Client: What is the target, and what is its site like?

Consultant: It is MraZ, a transcriptional regulator from Armatimonadota. The site spans helices, strands and loops, mixing hydrophobic side chains with polar and charged ones. Every structure and binding effect here is computed, and none is measured.

Client: The target sequence is: MFRGEHYHSVDDKGRVIIPLRFRNELGTTFVITKGLNHCLFVYREDDFETMEKHLLSQPALDKHTIRLQRWFSGGALETQVDNQGRVAIPSNLREFAGIGDEVAIVGAGNKIEVWSKPGWDAFNASLSDEDIAESAFETGLGK

The starting design, an 82-residue minibinder with two helices, is: GGDGGEESEEELLERILRDAREFRELMREIMQENTEEFEREYRRAAEEGDEEAMRELLQQYQSAMAFLMLFYRDMMTTAAQQ

The predicted pose of the binder on its target:
Amino acid sequence: MFRGEHYHSVDDKGRVIIPLRFRNELGTTFVITKGLNHCLFVYREDDFETMEKHLLSQPALDKHTIRLQRWFSGGALETQVDNQGRVAIPSNLREFAGIGDEVAIVGAGNKIEVWSKPGWDAFNASLSDEDIAESAFETGLGK
Amino acid sequence: GGDGGEESEEELLERILRDAREFRELMREIMQENTEEFEREYRRAAEEGDEEAMRELLQQYQSAMAFLMLFYRDMMTTAAQQ
């Protein structure tokens, strides 16, 4: 799975190096989406397809499908790295994520997150163990 | 406000935290609605003695809740939560 933090500059064409370790696990083609917390999520193509099919196979959720898809696949872009291991991030996704000159590229288990460096620093400065523990605890409390 | 549309750190953080709260509330709403609908339909099937409907309703409910929990975990997990 994806782990670790990497920091890279964004070139004048909006391209960012994807770390080699991440590229090897990500595969030839992958999906970039608008992520929660105004970062970008990057998924392996097969993982993205599996989650999407899983949602669509739930009859009990049919009336919620559109709302859930907007959070899962907003602005989805299927893409790949160039010969130098860079991915071009379109301006609409860079604007969504506030990406300027530098990004944080972080492993988050089954996905990669791409943050503006200021956004990543602000998010981490705002985190507390209580907020993280409460969020994980609430996952089971749909009661 | 920033000049030329540049967003301040404080404004960015507010957007970040607001979106997480909105997603969390949506998931809670969906889970509650799904549970309430399940309970009503399961009770009706039990009153009618329809054991096949009861099994089918339970399987669909469990599958949907399992998916919602996985989806919530995937969306809410960050590197800081490793």

If the first trial applies G4F, I16V and D74H, does the binder hold on more firmly?

Consultant: No, about as firmly, by prediction. Binder H74 trades a hydrogen bond to target Y43 for nonpolar contact with Y43 and M51. Binder V16 adds target W115, while F4 finds no steady partner. The start remains the working design, the best so far.

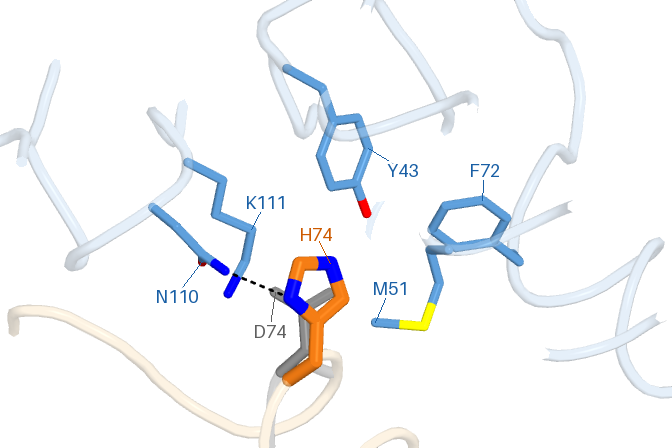
D74H near target Y43, M51, N110 and K111, with the old side chain gray, the new one orange and the target blue. Dashes in these pictures mark polar contacts in a single prediction; some don't hold up in repeat predictions, and the text doesn't count them.

Client: Verdict on R24H, F67N and M75V?

Consultant: Predicted neutral, so none is kept. Binder F67 lies against target M51, H54, L55, Q58 and L61; the small, polar asparagine reaches only H54 and S57. Binder V75 exchanges target W71 for F72, and position 24 stays unengaged. The binder also shifts, which may offset the lost contact.

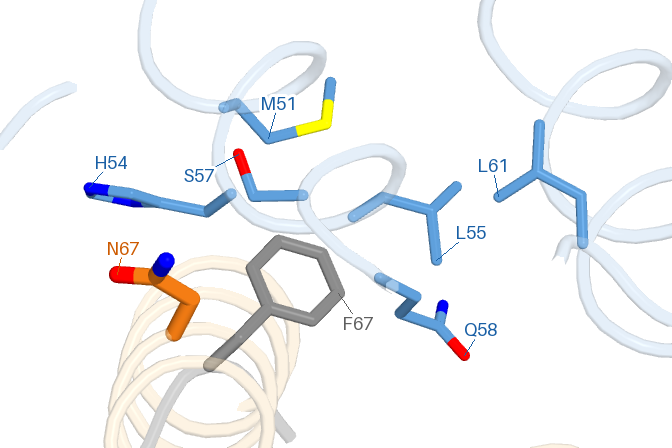
F67N beside target M51, H54, L55, S57, Q58 and L61.

Client: Do I16A, L17M and F67Y bring stronger binding than the working design's?

Consultant: No, predicted binding weakens. Shortening binder I16 gives up target N37 and F123 for H38, and binder Y67 loses target M51 and L61. Either loss of hydrophobic contact could be responsible; binder M17 has no steady partner.

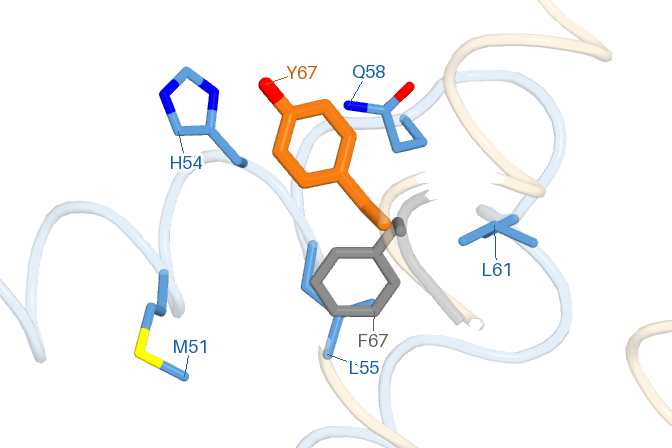
F67Y with target M51, H54, L55, Q58 and L61.

Client: With E22F and A80I, is binding tightened or loosened?

Consultant: Greatly loosened in the model. Binder F22 leaves target W71 and only grazes R67, though binder I80 settles against target L127. Binder D74 also loses its bond to target Y43. Added hydrophobic bulk apparently needs somewhere to fit.

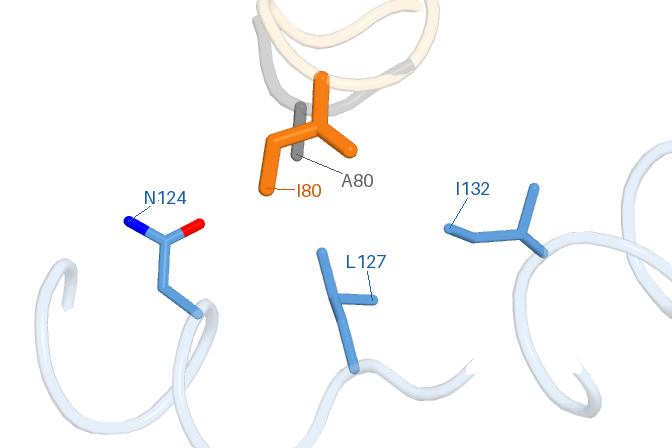
A80I near target N124, L127 and I132.

Client: Would E9F, F23W and E33T give a firmer hold?

Consultant: No, a much weaker one is predicted. Binder F9 adds target A125, T33 meets target H64, and W23 retains target L36 and W71. Binder E22 loses target W71 and D74 its bond to target Y43, but the contacts don't clearly explain so large a drop.

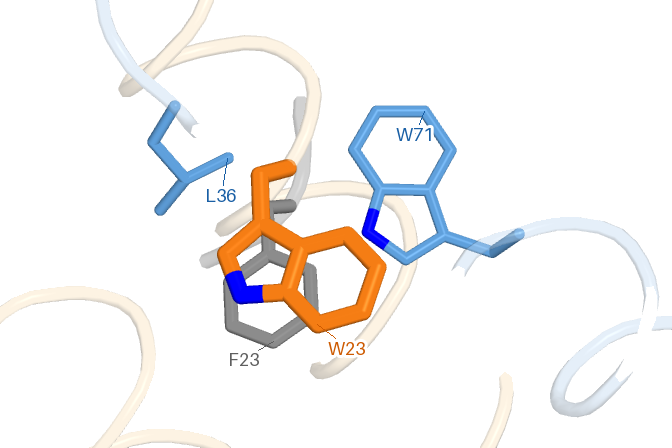
F23W against target L36 and W71.

Client: What is the verdict on D19Q and A64L?

Consultant: Detrimental, as computed. Binder Q19 extends from target H38 to bond with the backbone of G35, N37 and H38. Binder L64 gains target A60 but loses a backbone bond to Q58. The binder's R15 bond to target H38 and E37 salt bridge to target K63 also go, perhaps outweighing the gains.

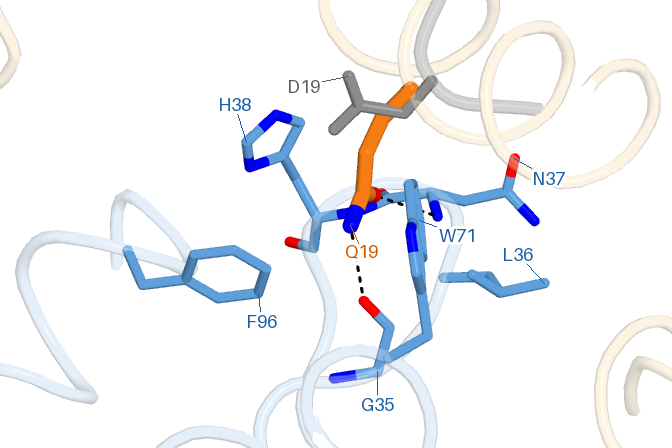
D19Q among target G35, L36, N37, H38 and W71.

Client: Do S63D, F67M and L70Y strengthen binding?

Consultant: No, it is expected to weaken. Binder D63 loses serine's hydrogen bond to target Q58, and flexible M67 loses target M51 and L61. Binder Y70 picks up M51, seemingly without making up the difference.

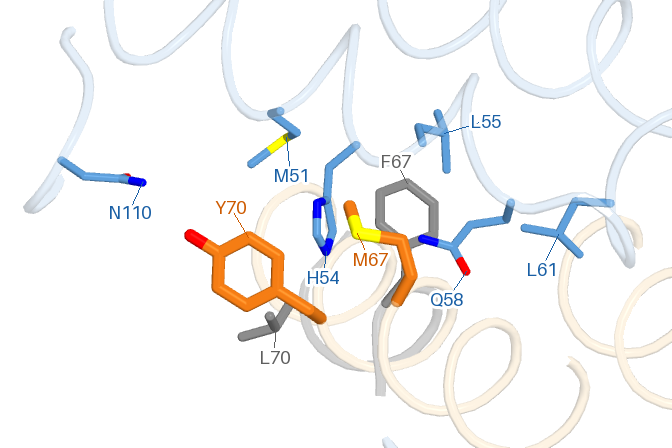
F67M and L70Y near target M51, H54, L55, Q58 and L61.

Client: Is binding tighter or looser with L68F and D74S?

Consultant: Looser, the prediction suggests. Binder F68 gives up the target's own L68 for A60. Binder S74 keeps its backbone bond to target K111 but appears too short to reach Y43 and N110. The binder shifts too, so the cause is hard to place.

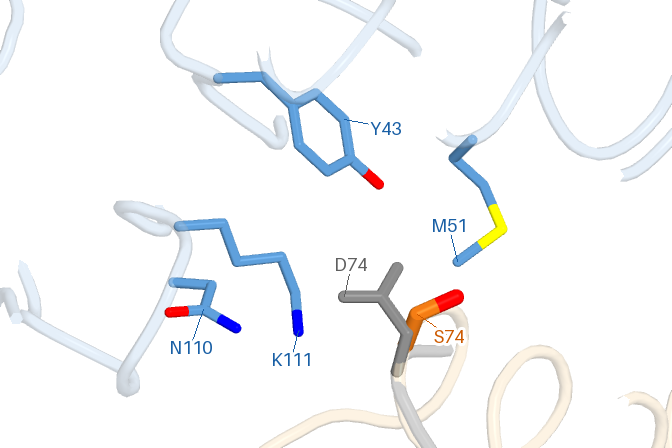
D74S near target Y43, M51, N110 and K111.

Client: Would the binder grip harder with M75R and Q81E?

Consultant: No, the modelled grip is similar, so the start stays. Binder M75 sits among target L36, F41 and W71. Arginine keeps F41 and bonds to Y43 and the backbone of K34, W71 and F72, which may repay the cost of placing a charge there. Binder E81 just brushes target E134.

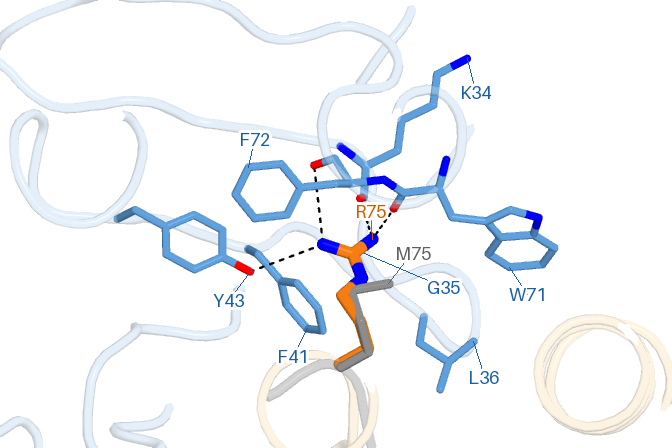
M75R among target K34, F41, Y43, W71 and F72.

Client: Your verdict on L26F and Q60D?

Consultant: Beneficial by prediction, and both enter the working design. Binder L26 only skims target R67 and W71, whereas phenylalanine rests against R67, L68 and W71, plausibly filling spare room with its ring. Binder D60 meets target P59, and M31 gains target L141. Neither edit can take sole credit.

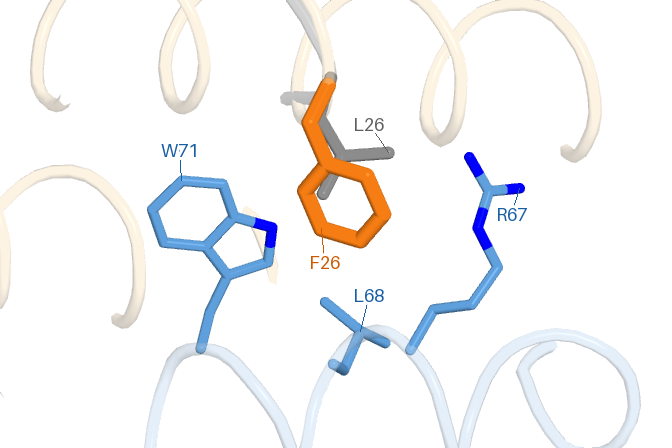
L26F against target R67, L68 and W71.

Client: Does binding improve on the new working design with F23G and F67T?

Consultant: No, predicted binding falls sharply. Binder G23 has no side chain to cover target L36 and W71. Binder T67 bonds to target H54 but loses M51 and L61, and the binder shifts. Removing two rings at once probably strips away too much hydrophobic contact.

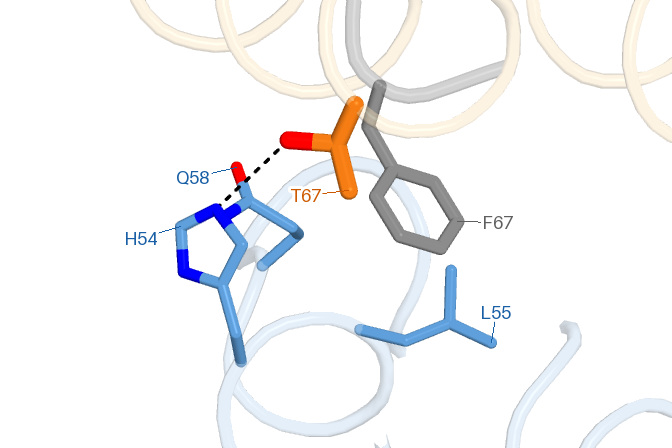
F67T by target H54, L55 and Q58, with the old binder laid onto the new pose.

Client: Do G5E, N34V and D74H tighten or loosen binding?

Consultant: They tighten it in the model, and all three carry forward. In the working design, binder D74 no longer bonds to target Y43; histidine restores that bond and lays its ring against Y43 and M51. Binder E5 has no steady partner and V34 makes only glancing contacts, while E33 gains a salt bridge to target R67. D74H also appears in the neutral first trial, so any benefit may depend on its surroundings.

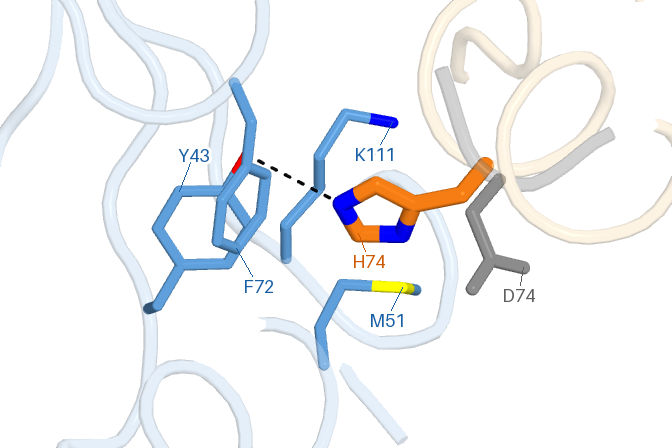
D74H with target Y43, M51, F72 and K111.

Client: Would D3T and G4F make the hold firmer?

Consultant: No, it is predicted to stay about the same, and neither is kept. Both sit in the binder's opening loop, without steady target contact before or after.

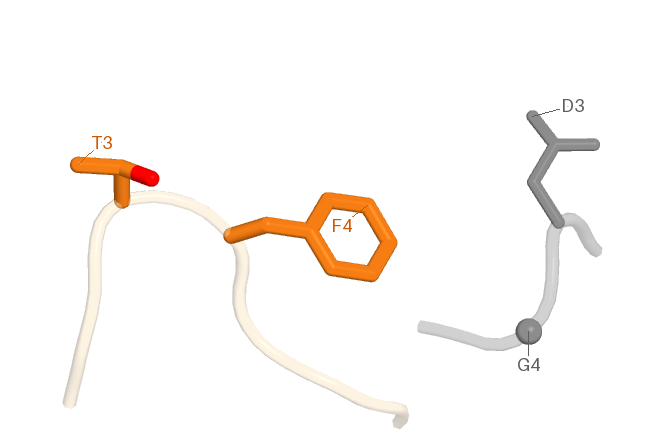
D3T and G4F, with the old binder laid onto the new pose and no target residue close enough to draw.

Client: And the verdict on R15M and R28Y?

Consultant: Neutral, as modelled, so the working design stands. Binder M15 still touches target H38 without arginine's hydrogen bond, and binder Y28 loses target F137. Those interactions look dispensable.

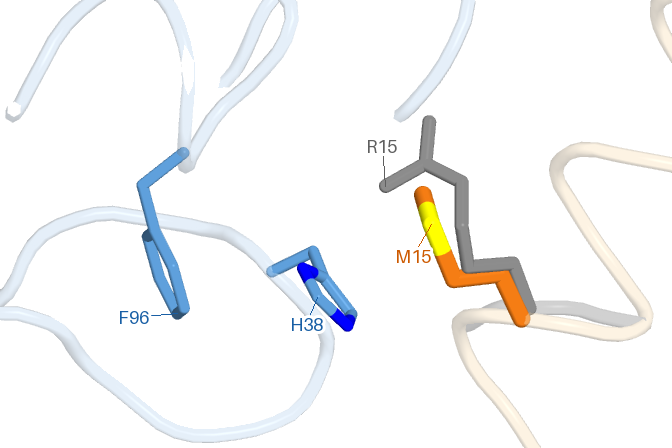
R15M near target H38 and F96.

Client: Does stronger binding result from E37D and A64G?

Consultant: No, predicted binding matches the working design, which stays. Binder D37 turns a faint contact with target K63 into a salt bridge, but E33 loses its bridge to target R67. Binder G64 drops target L61 yet keeps its bond to Q58, which needs only backbone.

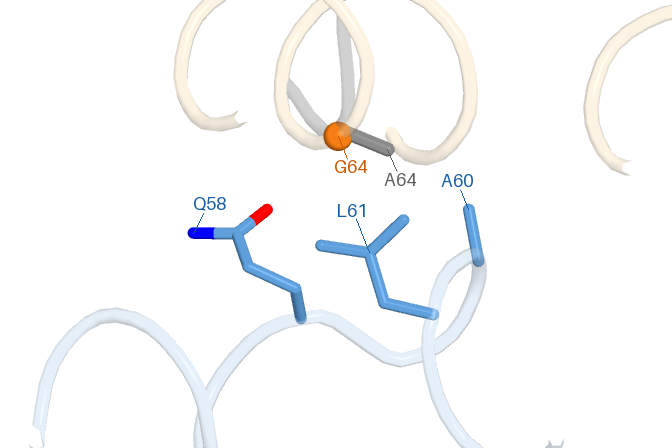
A64G beside target Q58, A60 and L61.

Client: With G4F and E37D, is binding tighter or looser?

Consultant: Neither, by prediction, and they are left out. Binder F4 remains unengaged. The bridge from binder D37 to target K63 again appears as binder E33 loses target R67, suggesting an even trade.

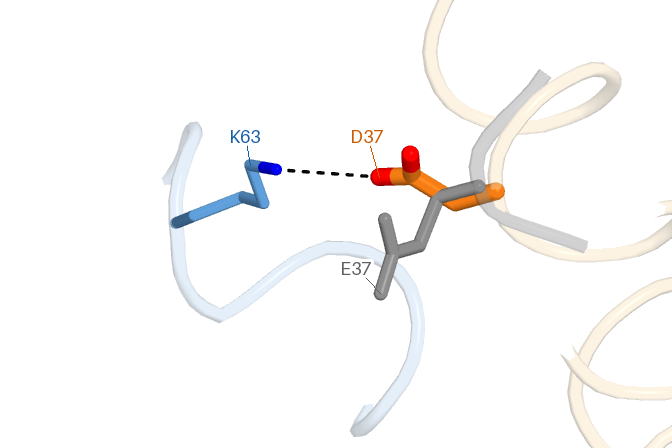
E37D beside target K63.

Client: Would F26Y, F67Y and Y72F secure the binder more firmly?

Consultant: No, less firmly, the model says. Binder Y26 replaces close contact with target L68 by a bond to its backbone, and binder Y67 loses target M51. Binder F72, lacking the hydroxyl, loses the hydrogen bond to target E134 and moves from F137 to T139. Any of these hydroxyl changes could contribute.

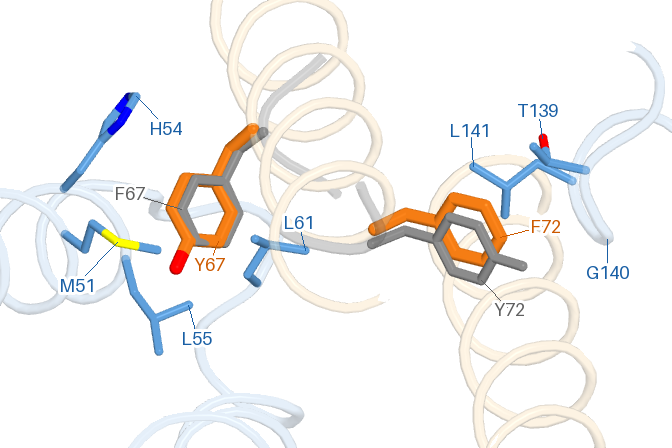
F67Y and Y72F near target M51, H54, L55, L61 and T139.

Client: Verdict on G2T, L17Q and D19I?

Consultant: Computed as neutral, and not kept. Binder I19 exchanges a bond to target N37's backbone for hydrophobic contact with L36, W71 and F96. Binder Q17 leaves target E130, as does R24, and T2 has no steady partner. Gains and losses may cancel.

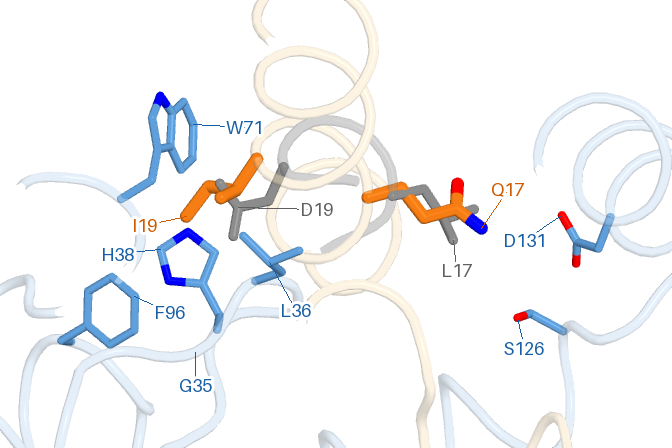
D19I and L17Q near target L36, H38, W71, F96 and S126.

Client: Which design is best overall?

Consultant: The one carrying G5E, L26F, N34V, Q60D and D74H. It is predicted to bind far better than the start, with a confidently modelled interface.

Its sequence is: GGDGEEESEEELLERILRDAREFREFMREIMQEVTEEFEREYRRAAEEGDEEAMRELLQDYQSAMAFLMLFYRHMMTTAAQQ

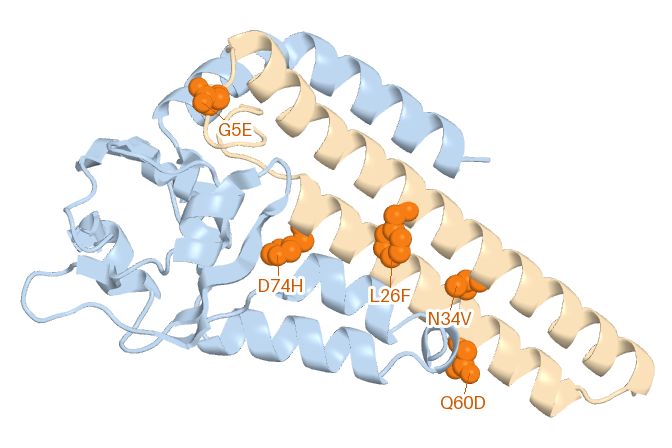
The whole final complex, with the target pale blue, the binder pale orange and side chains that differ from the start as orange spheres.

Client: What does this target want from a binder?

Consultant: The predictions favor a hydrophobic core: binder F23 and F26 around target W71, F67 across target M51, L55 and L61, and L68 and F71 against target L68. At the edges, they favor hydrogen-bonding rings, binder H74 at target Y43 and Y72 at target E134, along with S63 at target Q58 and acidic residues facing target R67. Binder positions 19 and 75 can accept either polar or hydrophobic side chains, and the opening loop seems to matter little.

They argue against replacing binder F23 or F67, although asparagine at 67 is tolerated in one shifted pose. They also discourage cutting binder position 16 to alanine or 74 to serine, and adding a ring at 22. Since every trial combines edits, these preferences remain inferences.